Student: The target is a PqqD family protein from a Deltaproteobacteria bacterium, possibly just one domain of it: MRKHKMAELGKIYRRNDNFVFRQIEGETILVPIRGNVGDLDCIYSLNPVGALVWEHLDGSQDLGAIKNRIAAEYDIADDKAETDLLLFIDEMKTIAAVMIPSL

My starting binder is a nanobody: QVQLVESGGGLVQAGDSLRLSCAASGRTENTLADGWFRQALGKEREFVAVIFGTSGATYYTDSVKGRFTISRDNAKNTVYLQMNSLKPEDTAVYYCARLLGKGSLTRISGSNFDYWGQGTQVTVSS

This is the structural model for those sequences.
């Protein structure tokens, strides 16, 4: 278990440029840039932890570094920060909001 | 458990105004957003407006920006849709809906809203 999670924490992802980040009076919203399908229902809301993670998915930081930022900012246990982060990343991969950087 | 009841629909002429109300009953904890959707005859239900629970931030579909205003009265647990400068294209059944937060990422889509009202008909004649 720890060996498996350590491998995941070494991975690096970047935001998919097909999503637009908007912050409106304390609400963080991701909007996909999909032209011709008029389904505005594909908007996503991020809570503060999700917004923090999104801002650091820059293609250069690994998930371990992002986990440490969560734990420090929200004063929560490393196990909890790790679990929450990995679940969030799985959700972002499912909607194709993150991708592996080219190199 | 949340129950939503819309009211205020009716038949009006183009250019008129109309205010819809959505009375909510039940628990309010974990409410991320309340919204209005509409469904015209023969069309799929579409997003109209949303208001976020704590911030009061609002978001509108492009076709109603500047004409419609969503608002909330937390003391009455009621959400409103003020519709000005109505057009025949606004004719639809209007639904209010409530979305509960679902962790760090919550999809704001009609299929993801947890509670729905029965709908109220708005008909705008030319």
């Amino acid at each position: 278990m720890r060996k498996h999670k350590m491998a995941e924490l070494g991975k690096i992802y970047r935001r998919n440029d097909n999503f637009v980040f908007r912050q409106i009076e304390g609400e963080t919203i991701l909007v996909p840039i999909r032209g011709n399908v008029g389904d505005l229902d594909c908007i996503y809301s991020l809570n503060p932890v999700g917004a923090l993670v999104w801002e650091h998915l820059d293609g250069s930081q690994d998930l371990g570094a992002i986990k440490n930022r969560i734990a420090a900012e929200y004063d929560i246990a490393d196990d909890k920060a790790e679990t929450d982060l990995l679940l969030f990343i799985d959700e972002m991969k499912t909607i194709a909001a993150v991708m592996i950087p080219s190199l | 458990q949340v129950q939503l009841v819309e009211s205020g629909g009716g038949l009006v002429q183009a250019g008129d105004s109309l205010r819809l109300s959505c009375a909510a009953s039940g628990r309010t904890e974990n409410t991320l957003a309340d919204g209005w959707f509409r469904q015209a005859l023969g069309k799929e239900r579409e997003f109209v407006a949303v208001i976020f629970g704590t911030s009061g931030a609002t978001y509108y579909t492009d076709s109603v920006k500047g004409r419609f205003t969503i608002s909330r009265d937390n003391a009455k647990n009621t959400v409103y849709l003020q519709m000005n400068s109505l057009k025949p294209e606004d004719t639809a059944v209007y639904y209010c809906a409530r979305l509960l937060g679902k962790g760090s990422l919550t999809r704001i889509s009609g299929s993801n809203f947890d509670y729905w009202g029965q709908g109220t008909q708005v008909t705008v004649s030319s």

Where does it sit?

Tutor: Numbering each chain sequentially, the binder's CDR3 pairs with the target's backbone from Ile43 to Asn47 and reaches a helix bearing Phe88, Glu91 and Met92. CDR2 lies against target Ile24, Glu27 and Ile29. All structures and binding effects here are computed, not measured.

Student: Does R107V make this a better binder?

Tutor: No, it is predicted to be worse. Binder Arg107 packs against target Tyr44, and with valine the complex cannot be placed reliably. A short, branched side chain may be a poor substitute for arginine's long reach.

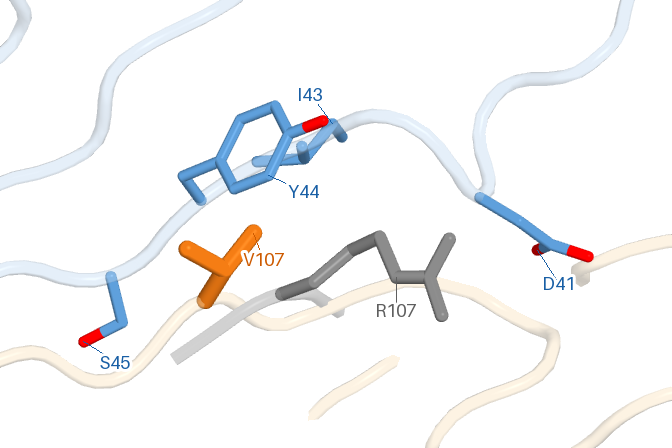
R107V overlaid on the parent's pose near target Asp41 and Tyr44, with the old side chain gray, the new one orange and target residues blue. Throughout, dashed lines are the polar contacts of just the one model drawn; the text counts only contacts that most of the models share.

Student: Is the I108Q/G110P mutant worth pursuing?

Tutor: No, its predicted binding is far worse. Binder Ile108 pairs backbones with target Ile43 and touches Ile43 and Ser45, while Gly110 has no lasting contact. The mutant's pose is uncertain. Glutamine may suit that greasy neighbor poorly, or proline may distort the loop.

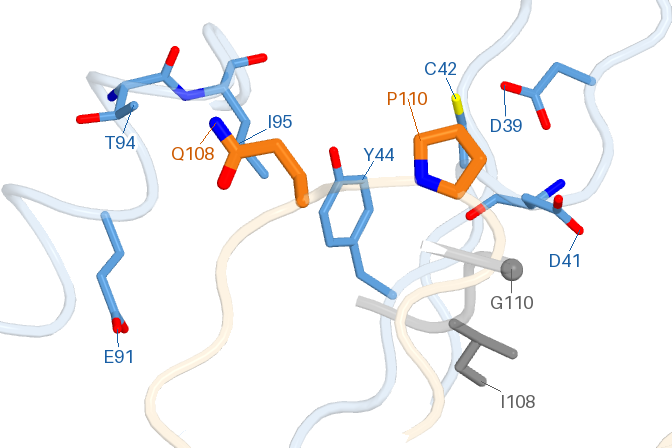
I108Q/G110P overlaid on the parent's pose, with target Asp41, Cys42 and Tyr44.

Student: Would ordering S104W/G110E give me a better binder?

Tutor: Yes, a far better one is predicted, and it becomes the parent sequence. Binder Ser104 touches target Phe88 and hydrogen-bonds to Asn47. Tryptophan keeps the backbone bond to Asn47 and spreads across Val49, Ile70, Asp84, Leu85 and Phe88. Binder Glu110 only grazes target Leu40 and Asp41, while binder Phe37 and Ile108 now reach Leu40. Filling a largely hydrophobic pocket is the likely explanation, though the two changes come together.

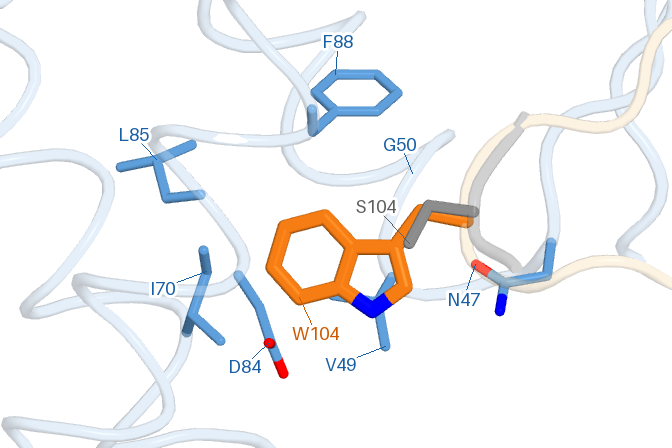
S104W among target Asn47, Val49, Ile70, Leu85 and Phe88.

Student: What's S55H/G103T likely to do to binding?

Tutor: Likely diminish it. In CDR2, position 55 trades contact with target Ile24 for Glu25. In CDR3, Gly103 makes a backbone hydrogen bond to target Asn47, whereas threonine merely brushes Asn47 and Glu91. Either shift could be responsible.

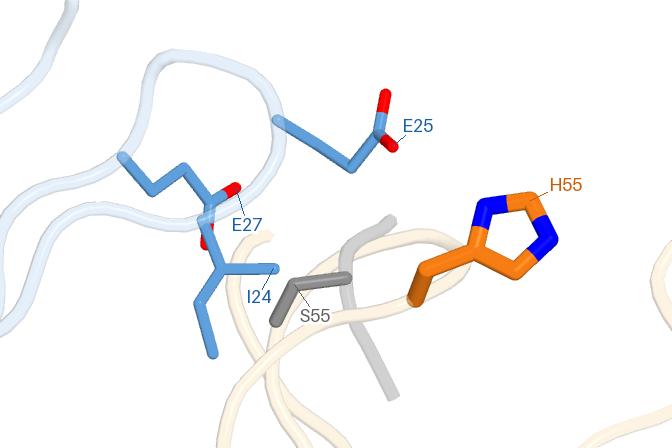
S55H beside target Ile24, Glu25 and Glu27.

Student: How would you describe the impact of G103Y/F113L?

Tutor: Strongly negative, most likely. Binder Tyr103 keeps the backbone bond to target Asn47, but its ring gains nothing. Leu113 loses phenylalanine's faint touch on target Leu40, and binder Ile108 leaves target Tyr44. These small losses hardly explain the drop; the loop's shape may suffer.

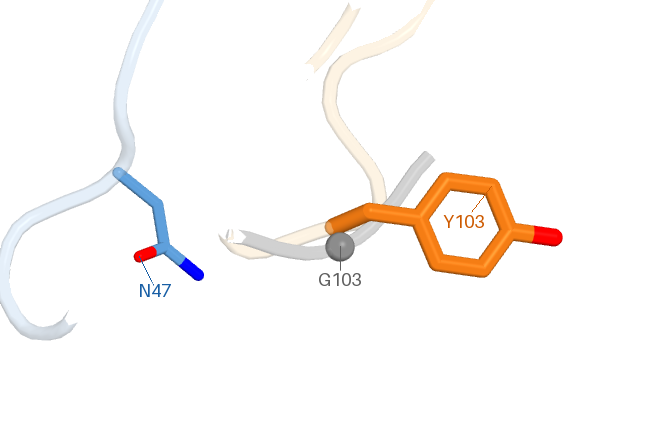
G103Y next to target Asn47.

Student: Does Y59R/L105F improve the binder?

Tutor: No, the prediction is weaker binding. Binder Tyr59 rests on target Arg22 and Ile29, while arginine touches Ile43 instead. Binder Leu105 nestles among target Tyr44, Leu46, Phe88, Glu91 and Met92, and phenylalanine keeps all but Leu46. The rigid ring may fit less deeply, but either change could carry the cost.

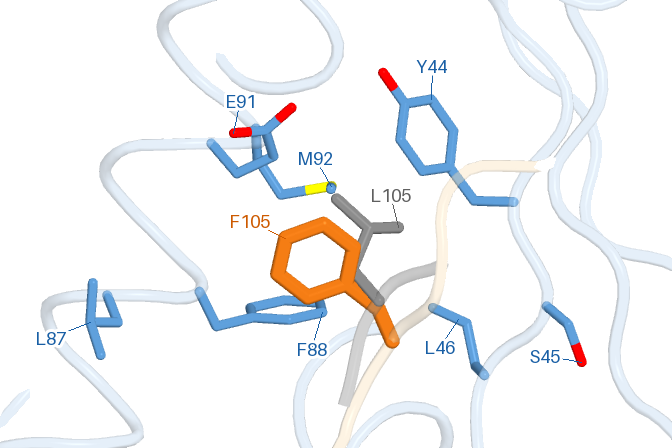
L105F among target Tyr44, Leu46, Phe88, Glu91 and Met92.

Student: Is W104V/R107A worth pursuing for binding?

Tutor: No, it is expected to bind far worse. Binder Val104 still reaches target Asn47, Val49 and Phe88, but not Ile70, Asp84 or Leu85. Ala107 still touches target Tyr44 but loses arginine's hydrogen bond to the Asp41 backbone. Both side chains seem too short, and their costs cannot be separated.

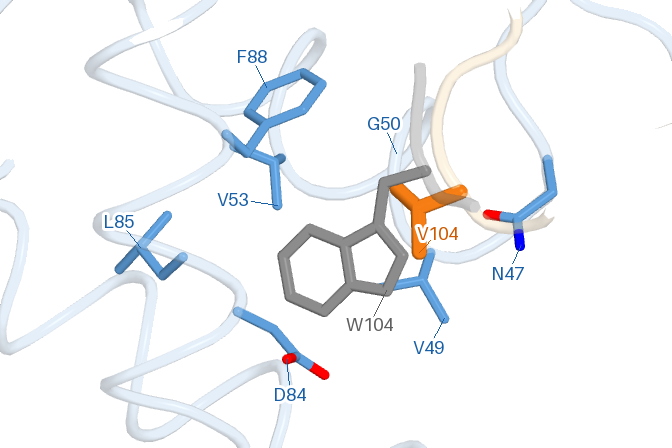
W104V with target Asn47, Val49, Leu85 and Phe88.

Student: Would ordering T54S/L105D give me a better binder than I have now?

Tutor: No, a much worse one, by prediction. Binder position 54 only skims the target near Glu27 with either residue. Asp105 loses leucine's contacts with target Tyr44 and Leu46 and puts a negative charge near Glu91. Repulsion and a charge in greasy surroundings are the likelier causes, though this mutant doesn't isolate them.

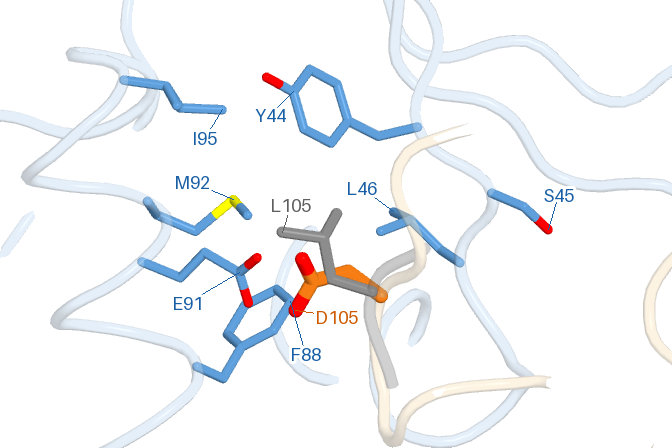
L105D near target Tyr44, Leu46, Phe88 and Glu91.

Student: What's E110T likely to do?

Tutor: Likely nothing. Threonine gives up binder Glu110's glancing contacts with target Leu40 and Asp41, and binder Ile108 slips off target Tyr44, at no evident cost. The parent sequence keeps Glu110, but its charge seems dispensable, which points toward Trp104 as the source of the earlier gain.

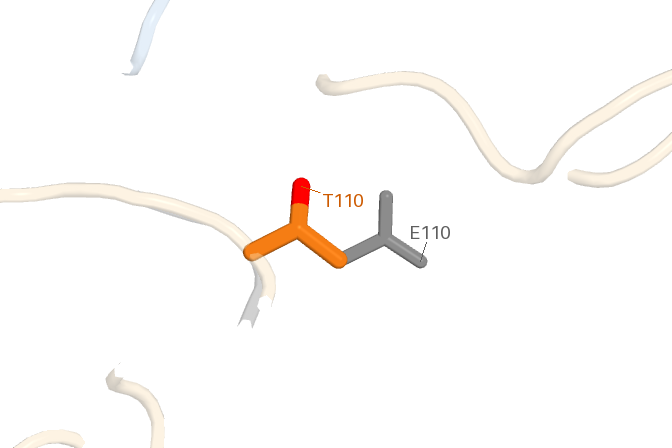
E110T, with no target residue close enough to draw.

Student: How would you describe the impact of I108V?

Tutor: Positive, most likely, so Val108 joins the parent sequence. It keeps the backbone pairing and packing with target Ile43, but sheds isoleucine's contacts with Leu40 and Tyr44. Elsewhere, binder Thr54 gains a backbone hydrogen bond to target Glu27. Valine suits strands, and its smaller size may let the binder settle more comfortably.

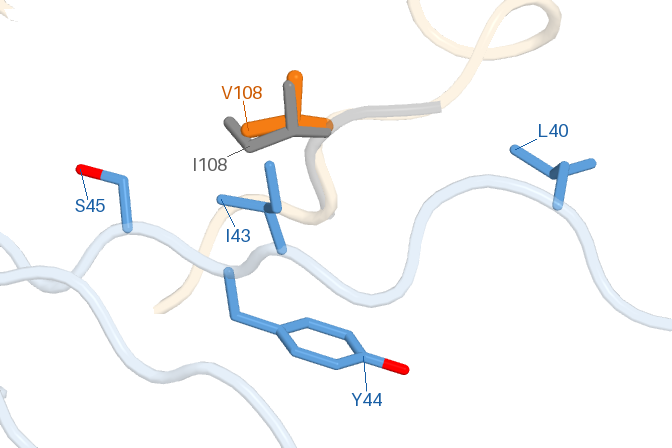
I108V beside target Leu40, Ile43, Tyr44 and Ser45.

Student: Does F52K make this a better binder?

Tutor: No, it is modelled as worse. Binder Phe52 lies on target Ile29. Lysine instead touches Glu27 and hydrogen-bonds to Ser45, and binder Ser55 loses target Ile24. The new polar contact apparently cannot repay the lost hydrophobic packing.

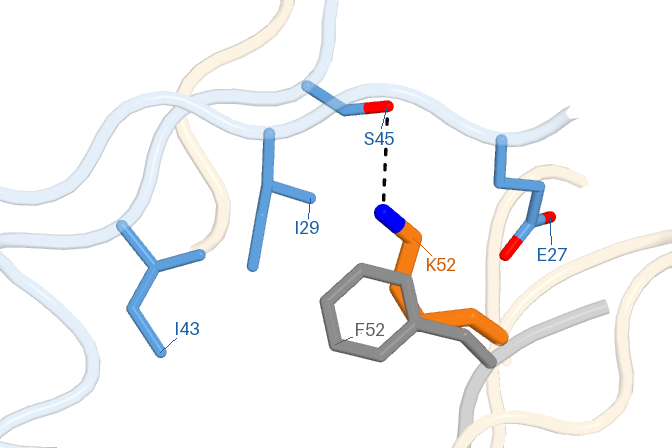
F52K with target Glu27, Ile29, Ile43 and Ser45.

Student: Is the G53I mutant worth pursuing?

Tutor: Yes, it is predicted to bind better, and Ile53 is carried forward. The contacts don't explain why. Isoleucine makes no lasting target contact, and binder positions 53 and 54 both lose backbone bonds to target Glu27, although binder Phe52 now leans on it. Replacing glycine may steady CDR2.

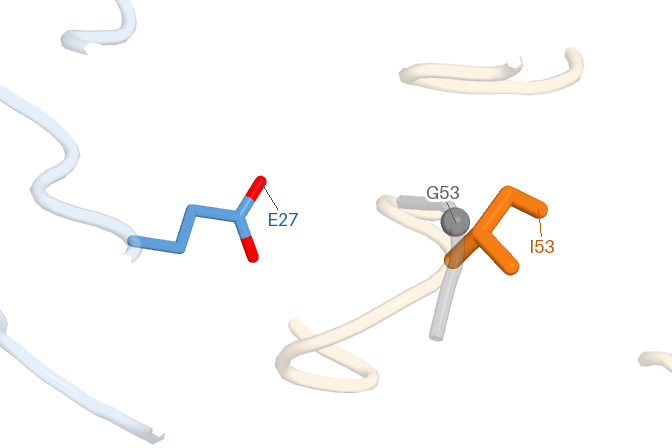
G53I near target Glu27.

Student: Would ordering L32Y/G103E give me a better binder?

Tutor: No, the expectation is a far worse one. In CDR1, Leu32 touches target Ser45, and tyrosine adds hydrogen bonds to Ser45 and Glu27. But binder Glu103 loses glycine's backbone bond to target Asn47, and CDR2 loses contacts with target Ile24 and Ile43. The tyrosine may crowd CDR2, or the glutamate may unsettle CDR3.

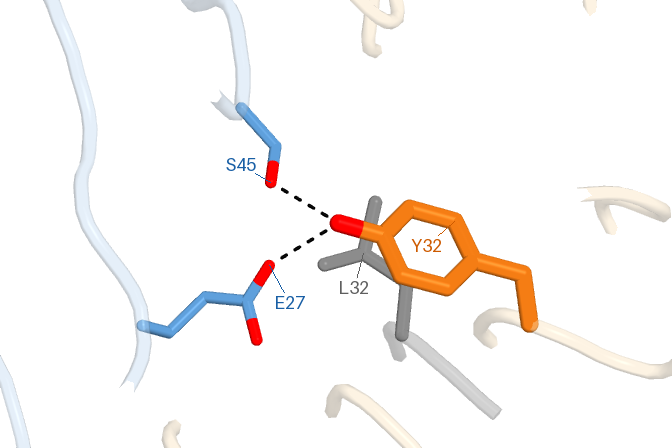
L32Y beside target Glu27 and Ser45.

Student: What's A57I/L99I likely to do to binding?

Tutor: Likely enhance it, and both changes enter the parent sequence. Binder Ala57 hardly reaches the target, whereas isoleucine packs against target Arg22 and Ile24. Position 99 has no stable target contact either way, and binder Arg107 gains a salt bridge to target Asp41. Better hydrophobic coverage at 57 is plausible, but Ile99 could help indirectly.

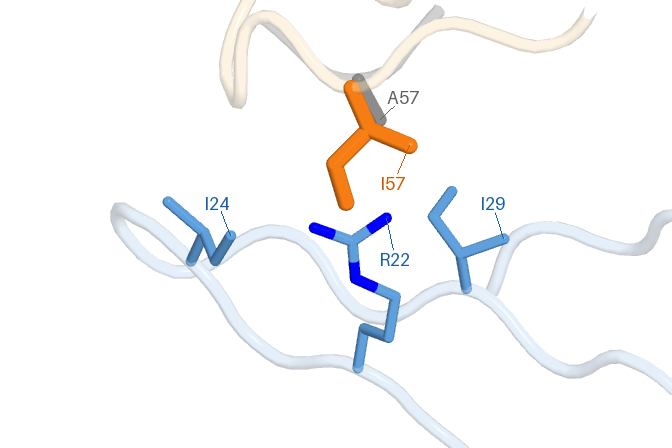
A57I with target Arg22, Ile24 and Ile29.

Student: How would you describe the impact of Y59R alone?

Tutor: Negative, most likely. Binder Tyr59 now covers target Ile29, Val37 and Ile43, and arginine retains only Ile43. The salt bridge from binder Arg107 to target Asp41 also disappears. This patch seems to prefer a ring to a charge, so Y59R may account for some or all of the loss with Y59R/L105F.

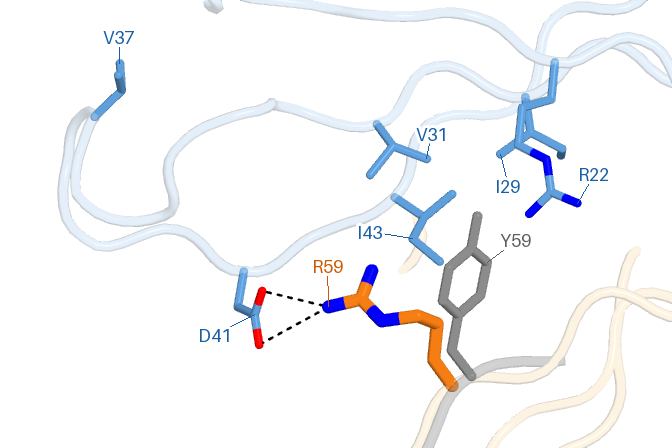
Y59R among target Arg22, Ile29, Val37 and Ile43.

Student: Does G103V/T106S make the binder better?

Tutor: No, it is predicted to be worse. Binder position 103 keeps its backbone bond to target Asn47, and 106 keeps its pairing with target Ser45, so contacts offer no explanation. The loop may need glycine's flexibility, or threonine's preference for strands.

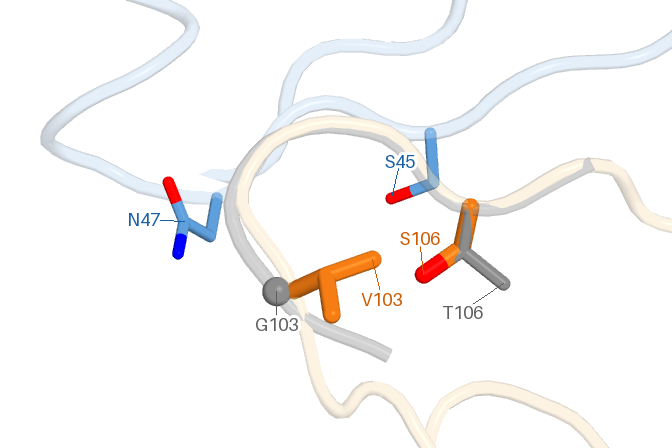
G103V/T106S alongside target Ser45 and Asn47.

Student: Which design comes out best overall?

Tutor: The one carrying G53I/A57I/L99I/S104W/I108V/G110E, with a confidently modelled interface and far better predicted binding than the start: QVQLVESGGGLVQAGDSLRLSCAASGRTENTLADGWFRQALGKEREFVAVIFITSGITYYTDSVKGRFTISRDNAKNTVYLQMNSLKPEDTAVYYCARILGKGWLTRVSESNFDYWGQGTQVTVSS

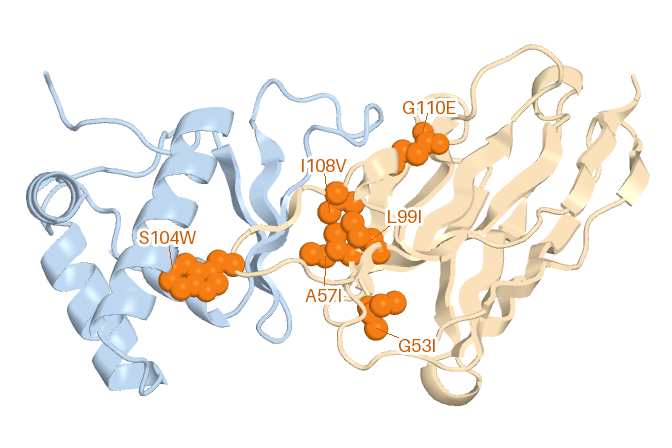
The final complex, with the target pale blue, the binder pale orange and the changed side chains as orange spheres.

Student: So what does this target want from a binder?

Tutor: The predictions favor a CDR3 that pairs backbones with target Ile43, Ser45 and Asn47, anchored by hydrophobic side chains. That means a large aromatic at binder position 104 for the pocket lined by target Val49, Ile70, Leu85 and Phe88, and leucine at 105 against target Tyr44, Leu46 and Met92. Arginine suits 107, reaching target Tyr44 and Asp41, and compact valine suits 108.

In CDR2, they favor rings at 52 and 59 over target Ile29 and Ile43, isoleucine at 53 for unclear reasons, and probably isoleucine at 57 against target Ile24. Position 110 accepts glutamate or threonine alike.

They argue against positive charges at 52 and 59, shortening 104 or 107, and an acid at 105 near target Glu91. Gly103 is safest kept: every mutant replacing it is predicted to bind worse, though each carries a second change.